# A minibinder for an actinomycete UspA domain protein

A lone tryptophan marks this site on a UspA domain-containing protein from Actinomycetes, sitting where a strand runs into a largely hydrophobic loop beside a helix. All structures and outcomes here came from computational prediction, and none was measured in a lab.

Target: MSDNPAFVAVAGIDGSAQSREALAWAVEEAGLRGGRVVAVTAWEFPLLVTGLEAVSMEREAFANAATHVLDLAVGAVARPDVPIETLVGHGSPAKVILEAARDADVVVVGSRGLGGFAGLLLGSVSAHLVHHCPCTVVVIRHQGTP

Starting binder, 87 residues: SEKYEKFFKKFFRLVSKYRKKIRAHIKKNPDKKEEIKAEFKKNLKKSFRQFVRIFRYDDDFKGIDEEEALELFEEEELDLFMEELLN

Initially, the binder's first two helices met the target loop around L48 and V49, while binder I54, F55 and Y57 lay along the target helix from A61 to V69. Each candidate carried mutations to the parent, the best binder so far, and was compared with it. Mutated positions always belong to the binder.

## 1. Positions 43 and 57

N to H at position 43 with Y to H at position 57 came out behind in the prediction. N43 had hydrogen-bonded to the backbone of target L47 and L48, and Y57 to that of target G15. Histidine may have suited neither geometry, but no reliable pose emerged.

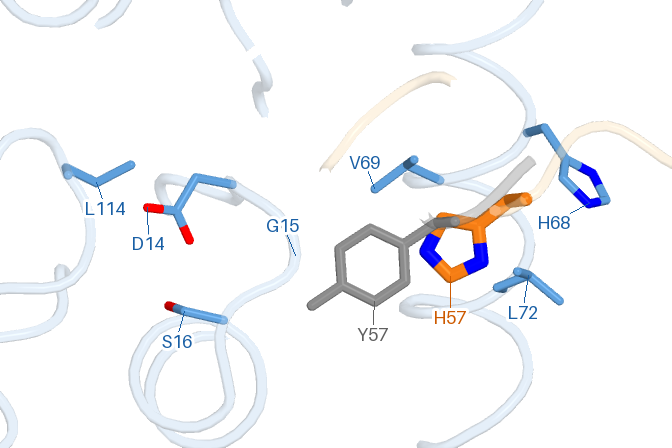
Y to H at position 57 near target G15, H68 and V69, with the old side chain gray, the new one orange and target residues blue. Throughout, dashed lines are the polar contacts of just the one model drawn; the discussion ignores those that don't recur across predictions.

## 2. Positions 17, 47 and 55

K to R at position 17, S to E at position 47 and F to Y at position 55 were predicted to weaken binding. K17 had paired with target E58, S47 had touched target F45, and F55 had rested on target A61, F62 and A65. The new pose was uncertain, though added polarity against those nonpolar residues was a plausible cost.

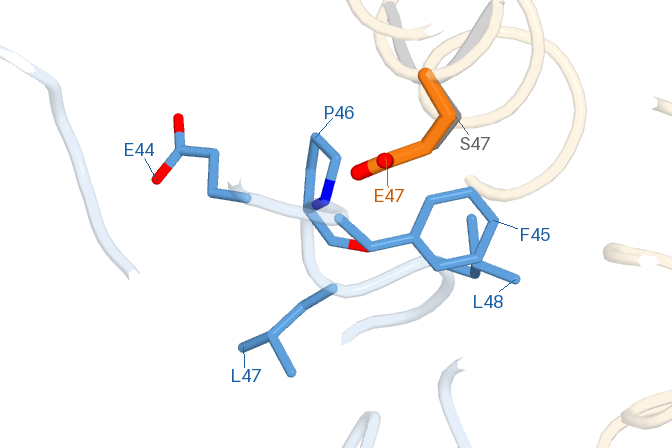
S to E at position 47, laid onto the parent's pose, near target E44, F45 and P46.

## 3. Positions 21 and 57

With K to W at position 21 and Y to N at position 57, predicted affinity was lower and the placement unresolved. K21 had only grazed the target loop. Asparagine probably could not replace the ring of Y57 against target G15 and V69.

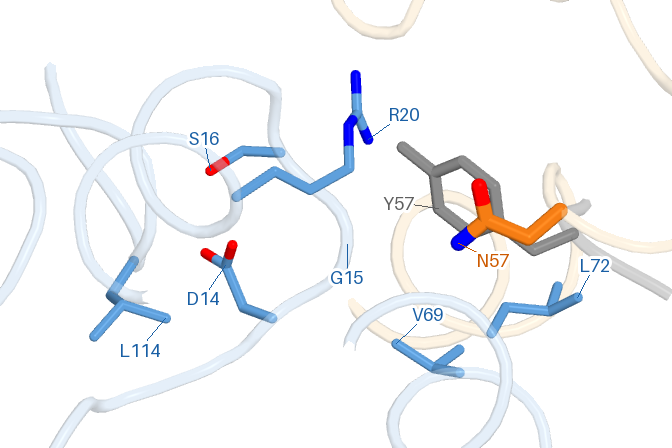
Y to N at position 57 near target G15 and V69.

## 4. Positions 18, 21 and 54

Y to Q at position 18, K to L at position 21 and I to L at position 54 came out ahead in the prediction and formed the new parent. Q18 kept only target L48 from tyrosine's broad footprint, and L21 remained peripheral. L54 held target F62 but traded W43 and A65 for A66, while binder Q50 gained a hydrogen bond to the target E44 backbone. A better seating of the second helix may have outweighed the lost packing.

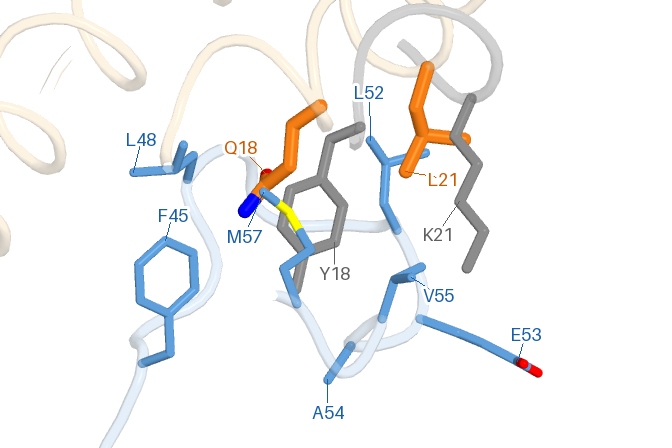
Y to Q at position 18 and K to L at position 21 near target F45, L48, L52 and M57.

## 5. Positions 17, 36 and 54

K to R at position 17, I to A at position 36 and L to M at position 54 were predicted to be damaging. No dependable pose resulted. Alanine presumably covered target V49 less well than I36, and flexible methionine may have fitted target F62 and A66 less snugly.

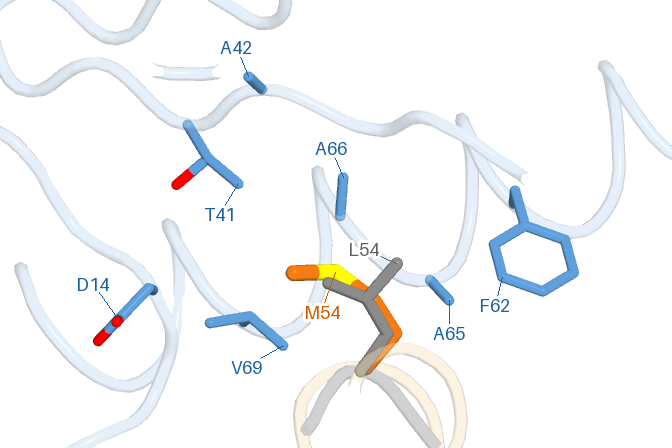
L to M at position 54 near target F62, A65 and A66.

## 6. Positions 17, 21 and 54

Predicted affinity was lower for K to R at position 17, L to R at position 21 and L to S at position 54. The pose was unclear, but small, polar serine seemed a poor substitute for leucine against target F62 and A66. R17 had again appeared in a losing candidate, though never alone.

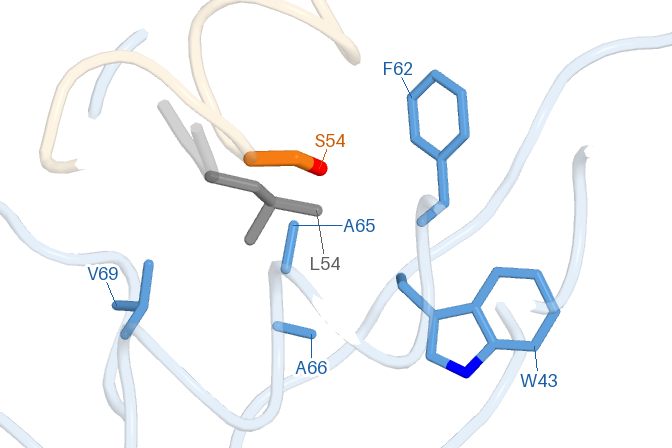
L to S at position 54 near target F62 and A66.

## 7. Positions 50 and 55

Q to N at position 50 and F to Y at position 55 fell far behind in the prediction, without a trustworthy pose. Shorter asparagine may have missed the target E44 backbone, and tyrosine may have pushed a hydroxyl into the nonpolar patch at target A61, F62 and A65.

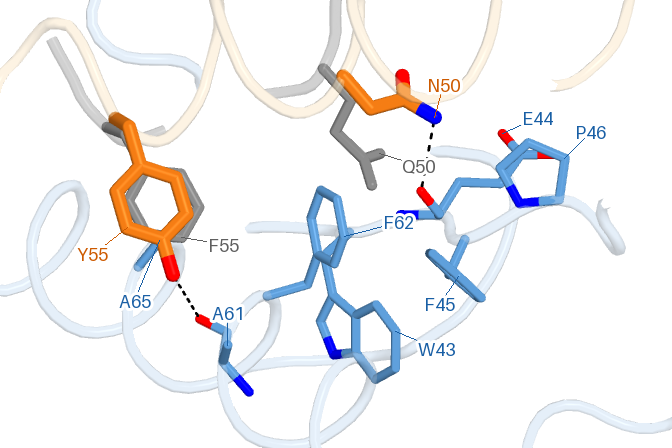
Q to N at position 50 and F to Y at position 55 near target E44, F62 and A65.

## 8. Positions 40 and 50

F to L at position 40 and Q to E at position 50 were predicted to strengthen binding and were carried forward. L40 still touched target L48 and V49, and E50, as long as glutamine, kept the hydrogen bond to the target E44 backbone. These unchanged contacts did not explain the gain. Elsewhere, binder V15 reached target L48 and binder Q18 hydrogen-bonded to target E58, while binder L14 moved from target E58 and F62 to A61.

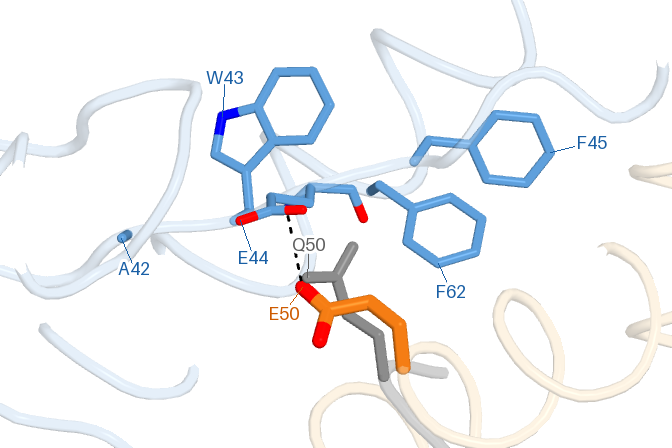
Q to E at position 50 near target E44 and F62.

## 9. Positions 50 and 51

E to D at position 50 with F to M at position 51 gave much lower predicted affinity and an uncertain pose. Both original residues had leaned on target F62, so a shorter acid and a lost ring may have left it poorly covered.

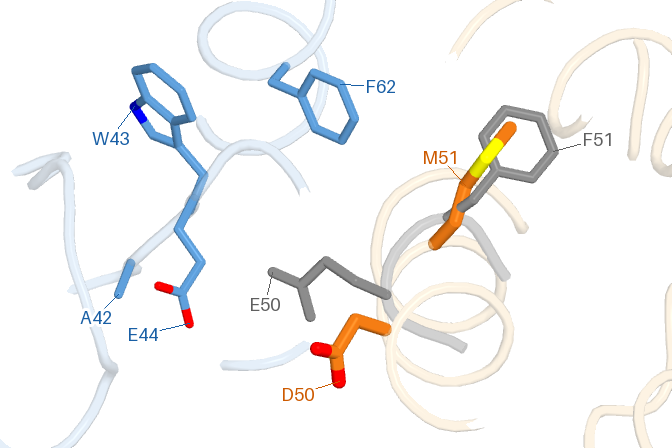
E to D at position 50 and F to M at position 51 near target E44 and F62.

## 10. Positions 40 and 54

L to R at position 40 and L to I at position 54 were predicted to be highly damaging. R40 lost target V49 and brought charge beside target L48, the likelier problem. I54 returned to target W43, F62 and A65, giving up A66.

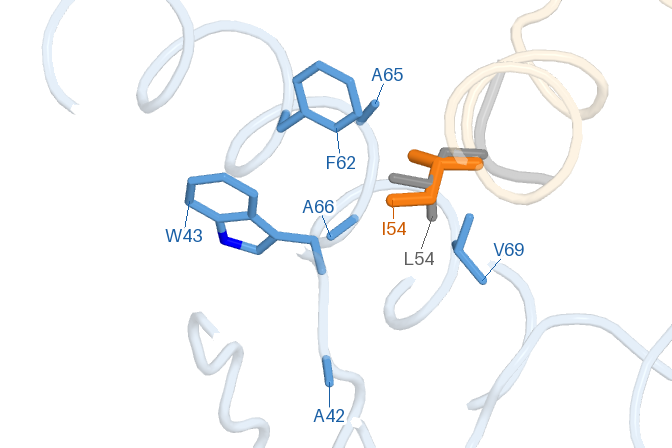
L to I at position 54 near target W43, F62, A65 and A66.

## 11. Positions 36 and 53

I to F at position 36 and R to Y at position 53 came out far behind in the prediction and could not be placed reliably. Phenylalanine may have crowded target V49. R53 had hydrogen-bonded to the backbone of target D14 and A42, an arrangement that tyrosine's single hydroxyl would struggle to copy.

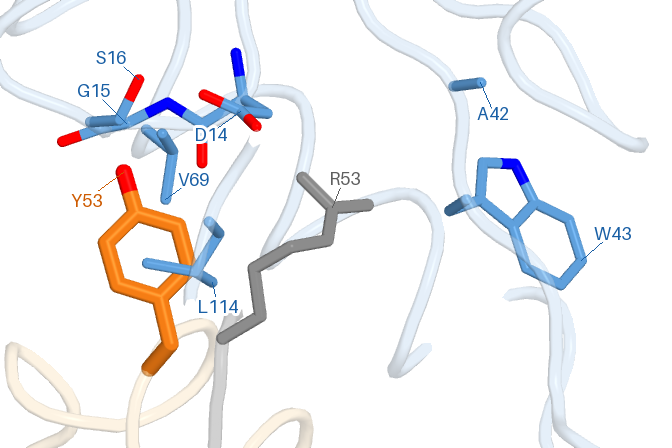
R to Y at position 53 near target D14, A42 and L114.

## 12. Positions 50 and 53

E to Q at position 50 and R to Y at position 53 were predicted to weaken binding greatly. Y53 kept the hydrogen bond to target A42 but lost the one to D14, and Q50 lost target E44. Since glutamine had made that bond in an earlier parent, suspicion fell more on the tyrosine.

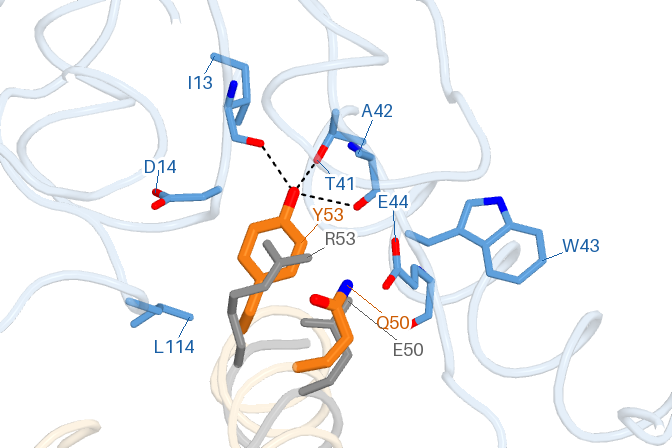
R to Y at position 53 and E to Q at position 50 near target D14, A42 and E44.

## 13. Positions 14, 21 and 50

Predicted affinity was lower with L to I at position 14, L to A at position 21 and E to D at position 50. I14 swapped target A61 for E58 and F62, and A21 only brushed target L52. D50 made no stable contact, suggesting it was too short.

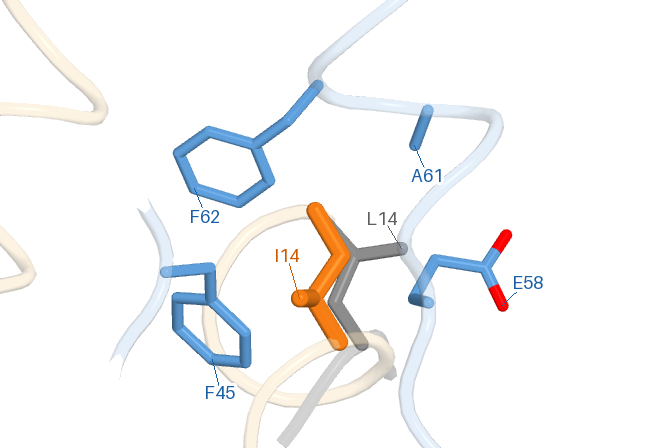
L to I at position 14 near target E58, A61 and F62.

## 14. Positions 17 and 50

K to Q at position 17 and E to R at position 50 were predicted to be tolerated, with little change, so the parent stayed. Q17 replaced lysine's glancing contacts with a hydrogen bond to target S56. R50 formed a salt bridge with target E44, perhaps offsetting the lost backbone bond and packing on target F62.

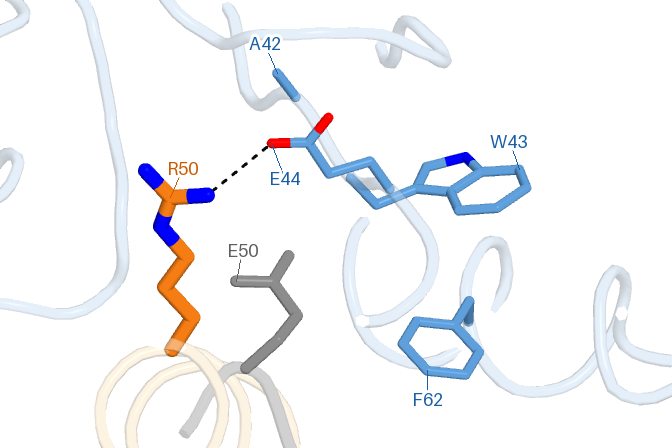
E to R at position 50 near target E44 and F62.

## 15. Positions 57 and 58

Y to F at position 57 and D to Q at position 58 were predicted to be advantageous, and both were kept. F57 gave up the hydrogen bond to target G15 but packed against G15 and V69, suggesting the ring mattered more than the hydroxyl. Q58 skimmed target A65 and H68, where aspartate had made no lasting contact.

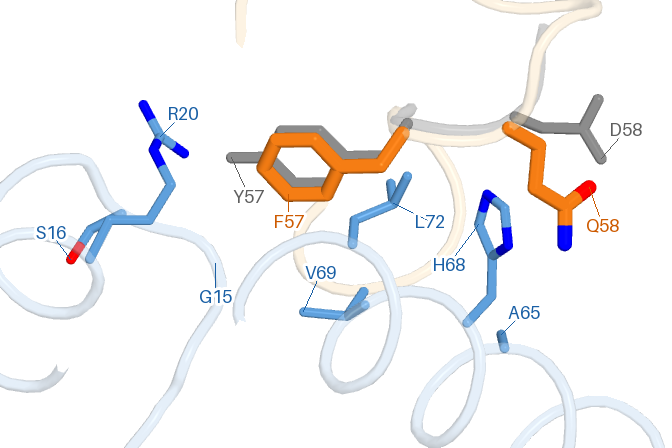
Y to F at position 57 and D to Q at position 58 near target G15, H68 and V69.

## 16. Positions 40 and 50

L to M at position 40 and E to D at position 50 came out far behind in the prediction. M40 loosened its hold on target L48. D50 lost the backbone bond and sat near the like charge of target E44, probably repelling it. Binder R53 also lost its hydrogen bonds to target D14 and A42.

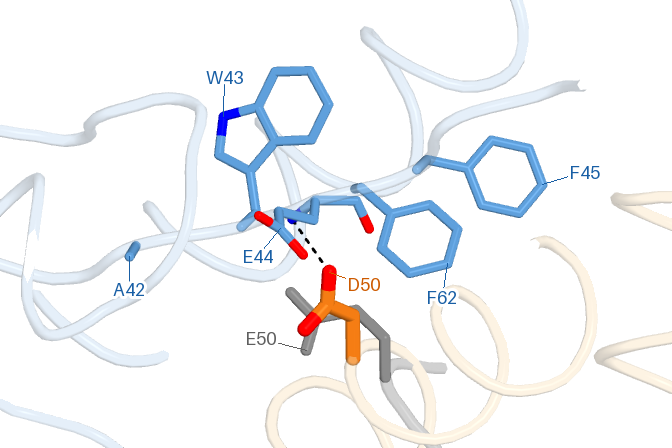
E to D at position 50 near target E44 and F62.

## 17. Positions 14, 39 and 57

With L to F at position 14, E to L at position 39 and F to W at position 57, predicted affinity was higher, and all were retained. F14 extended from target A61 to F45, E58 and F62. L39 shed glutamate's hydrogen bonds to target T50 but still packed on V49 and T50. W57 left target G15, kept V69, reached L72 and hydrogen-bonded to H68 through its own backbone. Broader hydrophobic coverage plausibly drove the shared gain.

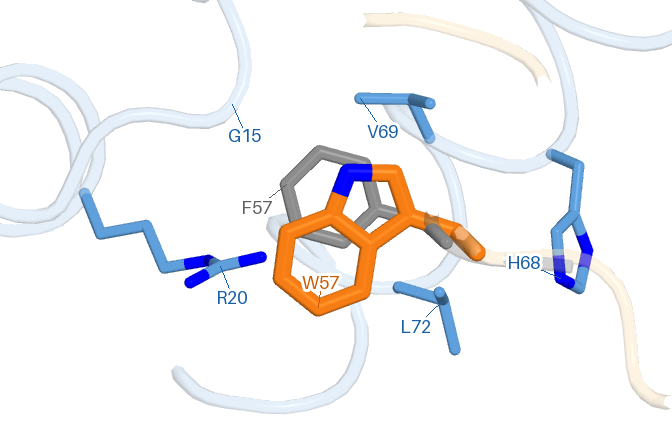
F to W at position 57 near target H68, V69 and L72.

## What the predictions favored

Candidate 17 was the best overall, far ahead of the start in the prediction, with a confidently modelled interface.

Final binder: SEKYEKFFKKFFRFVSKQRKLIRAHIKKNPDKKEEIKALLKKNLKKSFREFVRLFRWQDDFKGIDEEEALELFEEEELDLFMEELLN

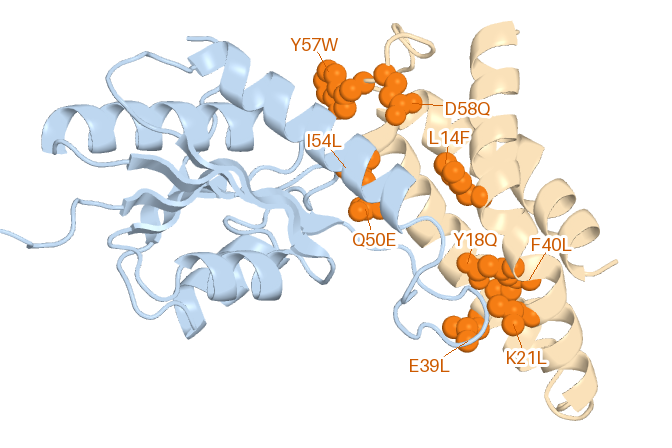
The final complex, with the target pale blue, the binder pale orange and side chains that differ from the start as orange spheres.

Because mutations came in groups, each preference was an inference. The predictions favored hydrophobic cover for the target helix: F14, L54 and F55 around F62, and a large aromatic at position 57 against V69 and L72. At the target loop, they favored aliphatic V15, I22, I36, L39 and L40 around L48 and V49, with Q18 and N43 hydrogen-bonding to its backbone.

Among charged binder residues, they favored K17 opposite target E58, R53 against the backbone of target D14 and A42, and a side chain at position 50 long enough to engage target E44, as glutamate and arginine did. They disfavored short D or N at position 50, Y at 53 or 55, H or N at 57, and charged or small polar residues at the hydrophobic positions 40 and 54.